Researcher: The target is a DUF6876 domain-containing protein, with this sequence: MDNMLETAQFTGSQTFTRIGFNKSIMSEGVLYVAEKMKAFWLVQDVDLYVRELAKEGKNVNFIVCHVTPDGEGATMTFEDGNDEVLKTVNVSYTDFDFSRIKGEKLTVWVQPNEFGAYTIFLPSEY

The starting minibinder is: SEELAEKFKKLLESEYMKKYLSPYGEDFKKAFKELMEEVIKSAKENGEDLEEAFKKVLEKVKDKYSEEQVIRFEYYFMFMLYEISQ

Predicted structure:
Amino acid sequence: MDNMLETAQFTGSQTFTRIGFNKSIMSEGVLYVAEKMKAFWLVQDVDLYVRELAKEGKNVNFIVCHVTPDGEGATMTFEDGNDEVLKTVNVSYTDFDFSRIKGEKLTVWVQPNEFGAYTIFLPSEY
Amino acid sequence: SEELAEKFKKLLESEYMKKYLSPYGEDFKKAFKELMEEVIKSAKENGEDLEEAFKKVLEKVKDKYSEEQVIRFEYYFMFMLYEISQ
């Protein structure tokens, strides 16, 4: 019960954290999840796969990424703003504890930023 | 600073980094660790910060790796910088 991540408290972000050298950044809420779940790899994979979608010519002006448990691993789905699934990625193993996320589903949103890269944030921070 | 380089080295050798890198194959993990050891050595020997050292060291070897591997080295380096700044 008190082990749940309180992501709803993140209603906006005043600071952002760099993901790599490519000017992609994450919000305070995404950082919270990444730290608590030891899951920077997940944020990095979100950035990586959105960049791949862009290279494929897909519309990446707004991406919804859902992460759900799948056996000992997880499934990551990347959708556009019209619920069309653009990519599905299977993670074969993770110790991400989905029981700490409401509905056992992590959702992050991705939008291009003014630096030619991406900002990753929680839906509650929109 | 030399304090940051020491924290970086401790993090690199930690159980946390072993677990964080566990989804990747042994070749990637070995390459990343060797790259970071060279970054630490370069930063100490040349009096440069870790990011300057990383860019220089990575440039020397990046042709040996795919674009995806290079960006993952960059991701993990930035994660380590974040961790030691806490």
């Amino acid at each position: 019960m008190d082990n749940m991540l309180e992501t709803a408290q993140f209603t906006g972000s005043q600071t952002f954290t760099r993901i790599g050298f490519n000017k992609s950044i994450m919000s305070e809420g995404v950082l919270y999840v990444a730290e608590k779940m030891k899951a920077f790899w997940l944020v990095q994979d979100v950035d990586l796969y959105v960049r791949e979608l862009a290279k494929e010519g897909k519309n990446v002006n707004f991406i919804v990424c859902h992460v759900t448990p799948d056996g000992e691993g997880a499934t990551m789905t990347f959708e556009d703003g019209n619920d069309e699934v653009l990519k599905t990625v299977n993670v074969s193993y993770t110790d991400f504890d989905f029981s700490r996320i409401k509905g056992e589903k992590l959702t992050v949103w991705v939008q291009p930023n003014e630096f030619g890269a991406y900002t990753i944030f929680l839906p509650s921070e929109y | 600073s030399e304090e940051l380089a020491e924290k970086f080295k401790k993090l690199l050798e930690s159980e946390y980094m072993k677990k964080y890198l566990s989804p990747y194959g042994e070749d990637f993990k070995k390459a990343f660790k060797e790259l970071m050891e060279e970054v630490i050595k370069s930063a100490k020997e040349n009096g440069e910060d870790l990011e300057e050292a990383f860019k220089k060291v990575l440039e020397k070897v990046k042709d040996k790796y795919s674009e995806e591997q290079v960006i993952r080295f960059e991701y993990y380096f930035m994660f380590m910088l974040y961790e030691i700044s806490q």

Modeller: Every structure and outcome here is a computed prediction, not a measurement.

Researcher: The first round is E68->A, in the binder's fifth helix, where the glutamate rests against the target's L48. Would this variant be predicted to bind less well than the starting design?

Modeller: Yes, less well, so we keep E68. The variant cannot be placed reliably on the target. Alanine may be too short to cover L48 as the glutamate's carbon stem does.

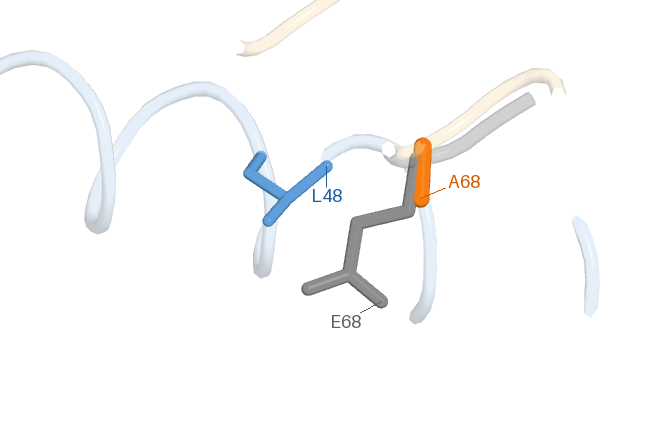
E68->A beside the target's L48, with the old side chain gray, the new one orange and target residues blue. Here and below, any dashes link polar atoms that lie close in one sampled model; the text follows the consensus of the predictions, so the two can differ.

Researcher: In the same helix, R72 forms a salt bridge with the target's D45. Good or bad for predicted binding: R72->Q?

Modeller: Bad, by a wide margin, and no trustworthy binding arrangement emerges. Glutamine is polar but uncharged, so losing the attraction to D45 is a likely cause.

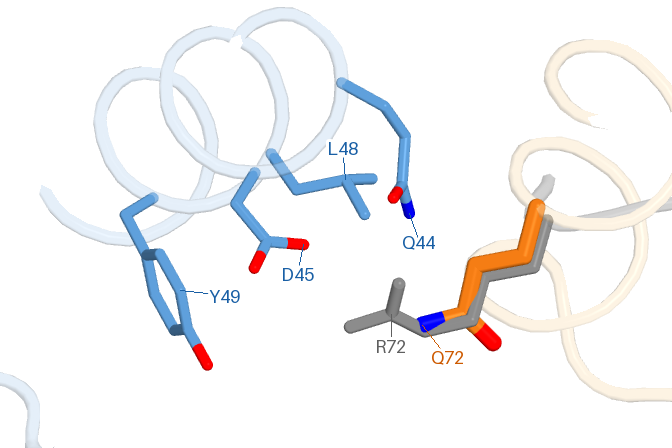
R72->Q with the target's Q44, D45, L48 and Y49.

Researcher: Near that helix's end, Y82 lies against the target's T17, L31, E35 and F40, and hydrogen-bonds to E35. Does Y82->R help or hurt in the prediction?

Modeller: It hurts badly, leaving the binder's placement uncertain. Arginine could in principle pair with E35, but is probably a poor substitute for an aromatic ring beside L31 and F40.

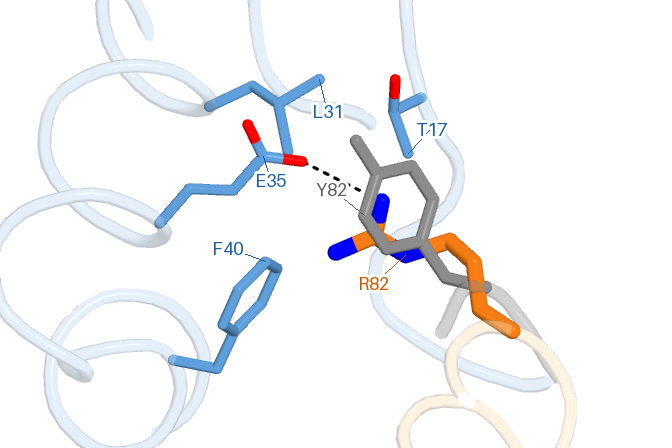
Y82->R with the target's T17, L31, E35 and F40.

Researcher: One turn earlier, M78 sits against the target's loop of R18, I19, G20 and F21. Is the M78->V variant expected to hold on as well as before?

Modeller: Yes, and far better, so it becomes the working design. Valine meets the same loop residues, while the binder's Y82 loses touch with the target's T17. The contacts alone don't explain the gain, but a compact, less flexible side chain may let the loop settle more snugly.

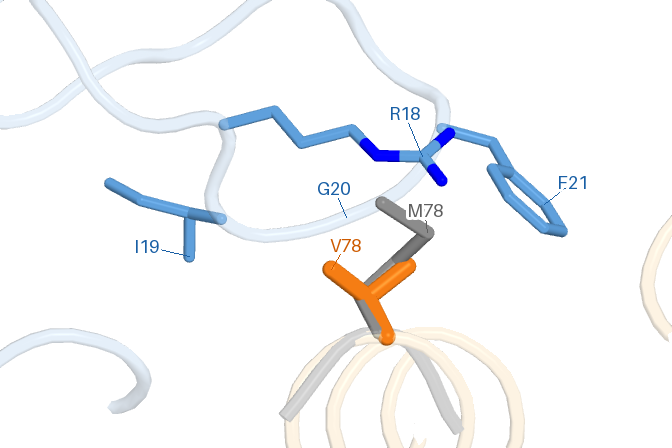
M78->V with the target's R18, I19, G20 and F21.

Researcher: Its neighbour F79 leans on the target's F40. Judge F79->M: does predicted binding drop?

Modeller: No, it climbs, and M79 joins the working design. Methionine still touches F40. Perhaps its flexible, nonpolar chain adapts to that ring more easily than a second rigid ring does.

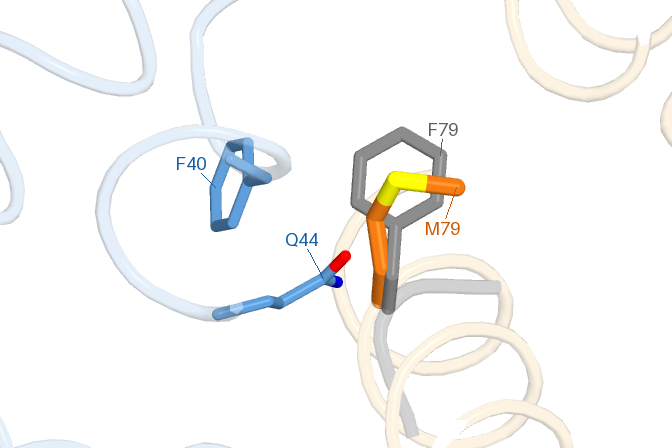
F79->M with the target's F40 and Q44.

Researcher: Also in the fifth helix, L81 only grazes the target's R18. Evaluate L81->W: better, worse or equivalent as a predicted binder?

Modeller: Worse, so leucine stays. Tryptophan can stack against arginine, but here it too only brushes R18. The added bulk brings no new contact, and the reason for the loss is unclear.

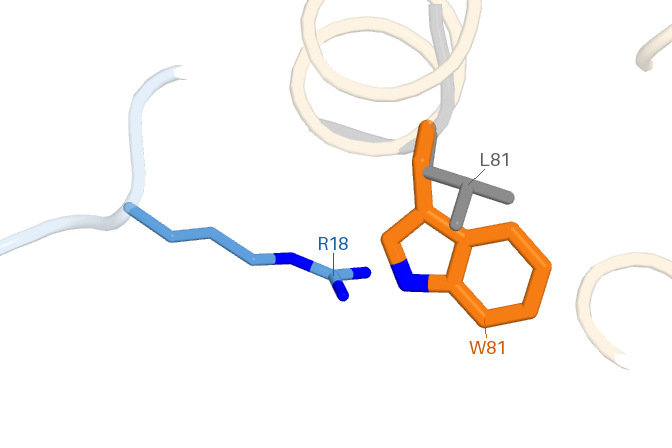
L81->W beside the target's R18.

Researcher: In the working design, Y82 touches the target's L31, E35 and F40, with its hydrogen bond to E35 intact. Would Y82->N be expected to bind less well?

Modeller: Yes, much less well. Asparagine hydrogen-bonds to the target's R18 backbone instead. Elsewhere, the binder's Y20 picks up the target's K38 and A39, and the binder's Q86 bonds to E35. These additions apparently cannot make up for the missing ring.

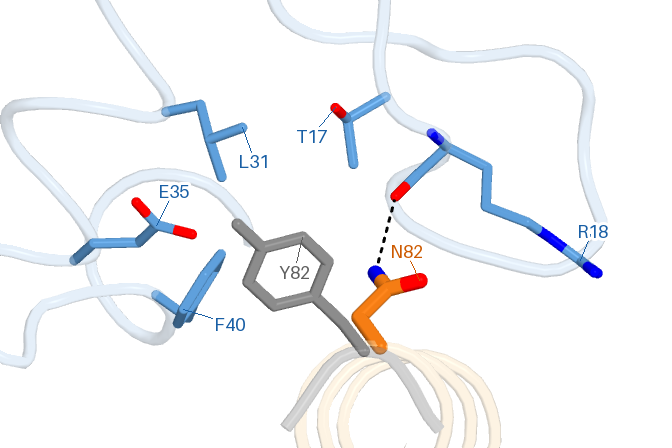
Y82->N with the target's T17, R18, L31, E35 and F40.

Researcher: In the binder's second helix, Y20 rests on the target's F40 and W41 and hydrogen-bonds to the W41 backbone. Good or bad for modelled binding: Y20->R?

Modeller: Very bad. Arginine keeps W41 and forms a salt bridge with the target's D95, but gives up F40 and the backbone bond. The binder's Y76 also loses the target's Q44, while its Y75 gains G20. A long, charged chain may be drawn away from the contacts that matter here.

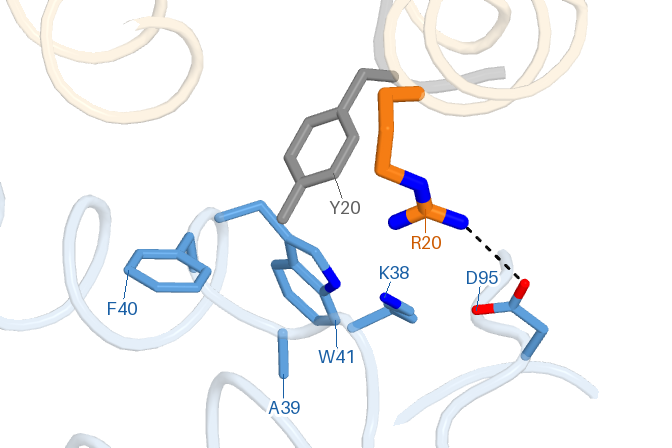
Y20->R with the target's K38, A39, F40, W41 and D95.

Researcher: The binder's K55, in its fourth helix, lies along the target's F21. Does K55->M help or hurt predicted binding?

Modeller: Neither, and the working design keeps lysine. Methionine meets F21 too, suggesting that the ring mainly needs a nonpolar stretch of side chain, which both residues supply.

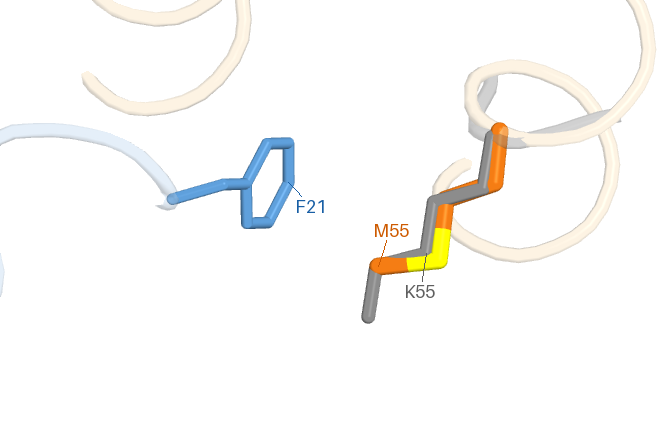
K55->M beside the target's F21.

Researcher: Next is Y82->S, replacing the tyrosine that contacts the target's L31, E35 and F40. Is it expected to hold on as well as before?

Modeller: No, far less well. Serine makes no lasting contact with the target. It has a hydroxyl, as tyrosine does, but presumably holds it too close to the helix to reach E35.

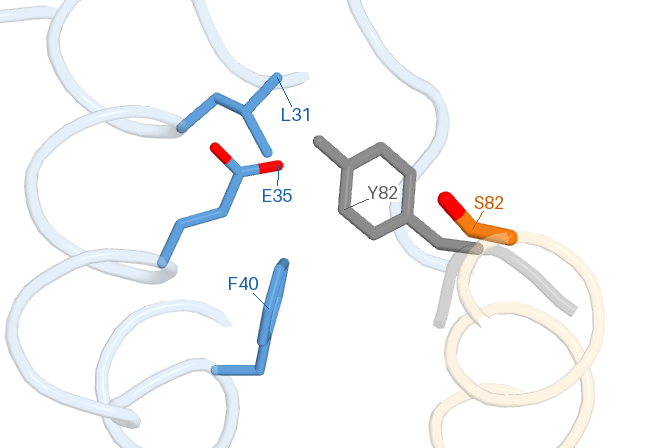
Y82->S with the target's L31, E35 and F40.

Researcher: In the fifth helix, E74 also borders the target's F21. Judge E74->V: does modelled binding drop?

Modeller: Yes, steeply. Valine has no consistent target partner. The binder's I71 gains the target's L48, but its Y20 loses W41. Although valine is more hydrophobic, it probably lacks the length that lets glutamate lie against F21.

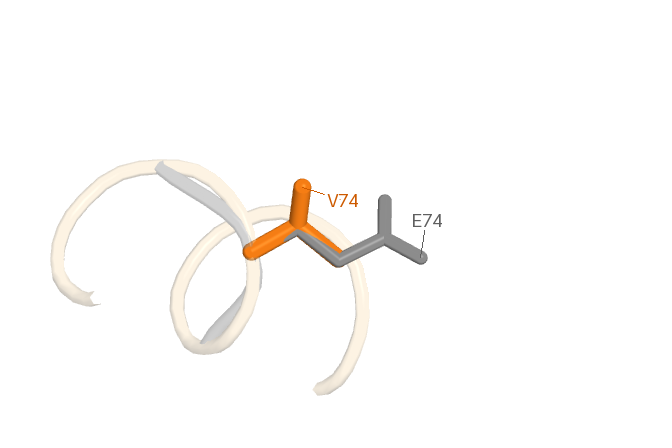
E74->V, with the old binder overlaid on the new pose and no target residue near enough to draw.

Researcher: The binder's V78 nestles against the target's R18, I19, G20 and F21. Evaluate V78->L: is the predicted binder better, worse or equivalent?

Modeller: Worse. Leucine retains R18, G20 and F21 but loses I19, while the binder's Y75 picks up G20. Like the original methionine, leucine extends farther than valine and may crowd the loop.

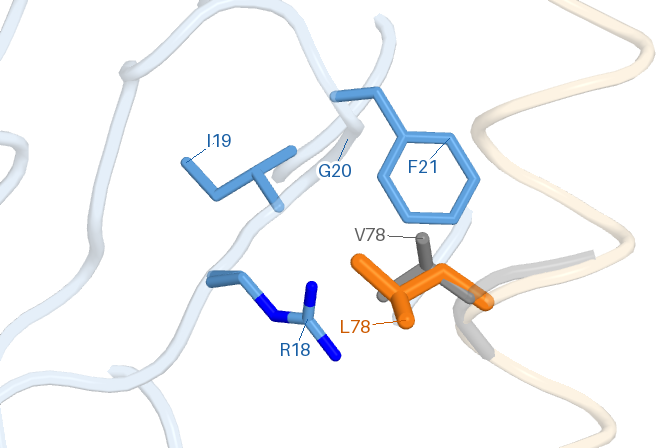
V78->L with the target's R18, I19, G20 and F21.

Researcher: V78->G removes the side chain that meets that loop altogether. Would it be predicted to bind less well than the working design?

Modeller: Yes, far less well. Glycine just skims the target's G20. It probably leaves a gap and may loosen the helix, so valine looks like the best size among those tried.

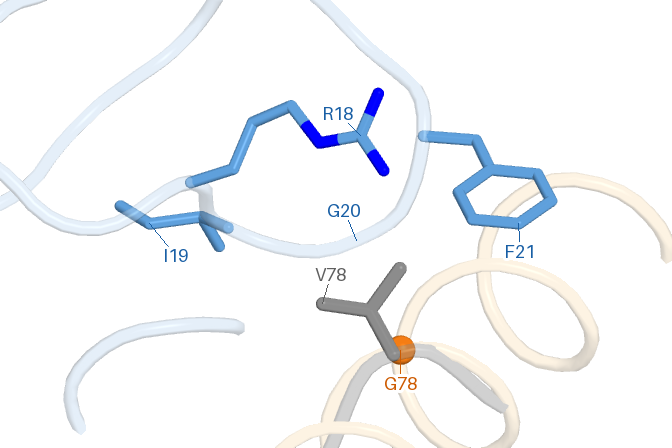
V78->G with the target's R18, I19, G20 and F21.

Researcher: Along the same helix, Y76 presses against the target's Q44. Good or bad for predicted binding: Y76->F?

Modeller: Good, and F76 enters the working design. The ring still meets Q44. The tyrosine hydroxyl shows no hydrogen bond to the target, so removing it may spare the cost of partly burying a polar group.

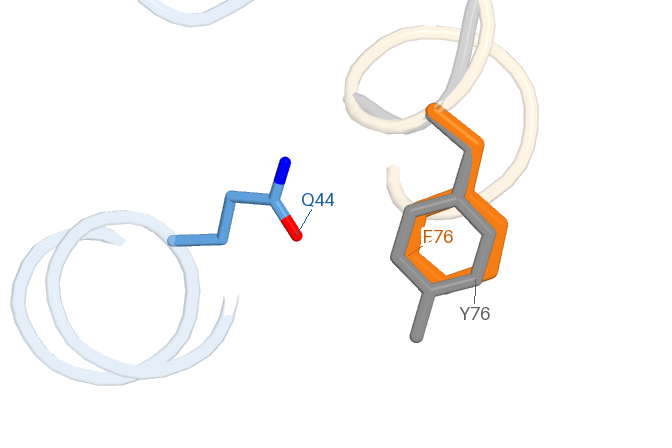
Y76->F beside the target's Q44.

Researcher: Y82 still lies against the target's L31 and F40 and bonds to E35. Does Y82->E help or hurt in the model?

Modeller: It hurts greatly. Glutamate touches only the target's T17, and the binder's Y75 loses its hydrogen bond to the target's L48 backbone. Besides lacking the ring, glutamate may be repelled by E35.

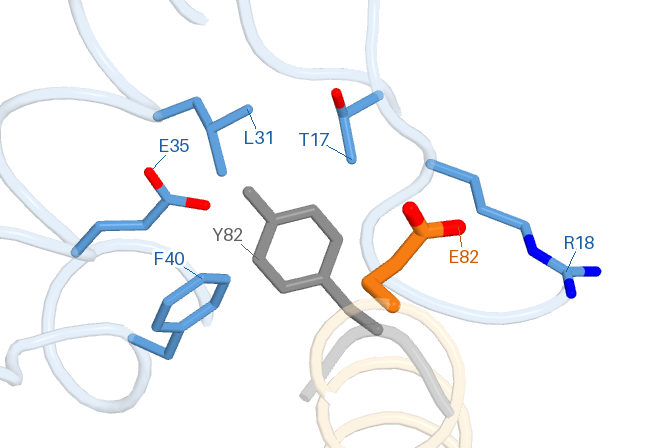
Y82->E with the target's T17, R18, L31, E35 and F40.

Researcher: In the second helix, K19 makes a salt bridge with the target's D95. Is K19->S expected to hold on as well as before?

Modeller: Yes, about as well, and lysine stays. Serine hydrogen-bonds to D95 and touches the target's K38. The binder's S22 gains the target's Y93 and a bond to D95, and the binder's P23 replaces its Y20 against W41. These contacts may offset the lost charge pair.

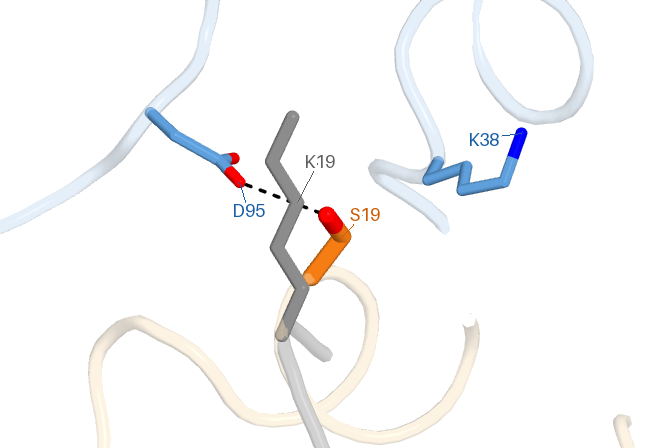
K19->S with the target's K38 and D95, the old binder overlaid on the new pose.

Researcher: Judge Y82->A, which trims the tyrosine facing the target's L31, E35 and F40 to a methyl group: does predicted binding drop?

Modeller: Yes, sharply. Alanine keeps no stable target contact, and the binder's Y75 again loses its bond to the L48 backbone. Alanine suits helices and carries no charge, so the loss points to tyrosine's own contacts.

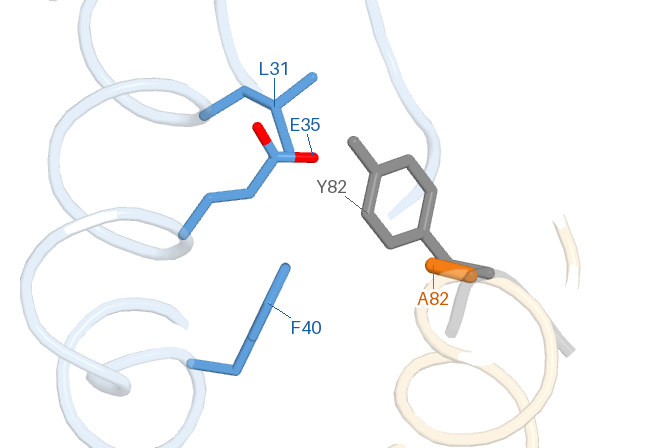
Y82->A with the target's L31, E35 and F40.

Researcher: The binder's Y20 now touches the target's W41 and hydrogen-bonds to Q44. Evaluate Y20->N: better, worse or equivalent in the prediction?

Modeller: Better, and it is carried forward. Asparagine touches the target's K38 and F40 and hydrogen-bonds to the backbone of A39 and F40. The binder's P23 and Y24 take over W41, and its K19 gains K38, though its Y82 no longer rests against E35. A short amide seems to fit this backbone in a way that tyrosine and arginine do not.

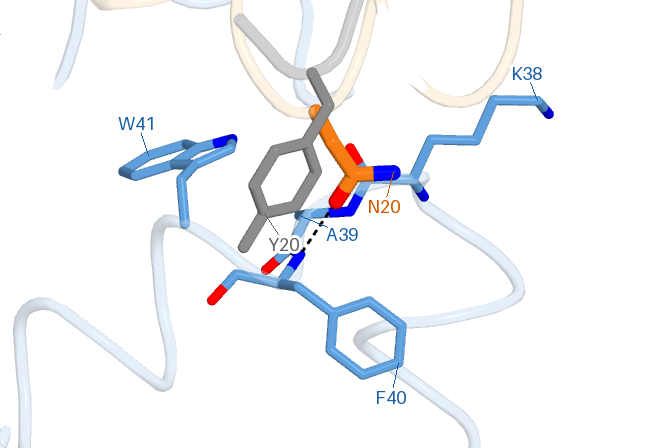
Y20->N with the target's K38, A39, F40 and W41, the old binder overlaid on the new pose.

Researcher: Which design is best overall?

Modeller: The one carrying Y20->N/Y76->F/M78->V/F79->M. It is predicted to bind far better than the start, with a confidently modelled interface. Its sequence is: SEELAEKFKKLLESEYMKKNLSPYGEDFKKAFKELMEEVIKSAKENGEDLEEAFKKVLEKVKDKYSEEQVIRFEYFFVMMLYEISQ

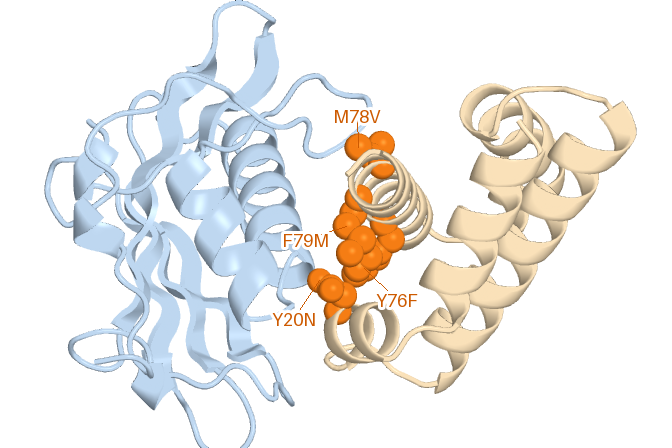
The final complex, with the target pale blue, the binder pale orange and the side chains changed from the start as orange spheres.

Researcher: What does this target want from a binder?

Modeller: The predictions favor an interface carried mainly by the fifth helix. They want tyrosine at binder position 82, covering the target's L31 and F40 and bonding to E35, and compact valine at 78 against the R18 to F21 loop. R72 supplies a positive charge for the target's D45, while E68 and E74 seem to provide the length to reach L48 and F21. Nonpolar M79 and F76 suit the target's F40, W41 and Q44. The binder's Y75 contacts I19, Q44, D47 and L48, but no edit tests it.

In the second helix, the predictions favor asparagine at 20, bonding to the target's backbone. Binder positions 19 and 55 tolerate serine and methionine, respectively. They argue against small or charged replacements at 82, longer chains or glycine at 78, glutamine at 72, shortening 68 or 74, tryptophan at 81, and arginine at 20, even though it offers a new salt bridge.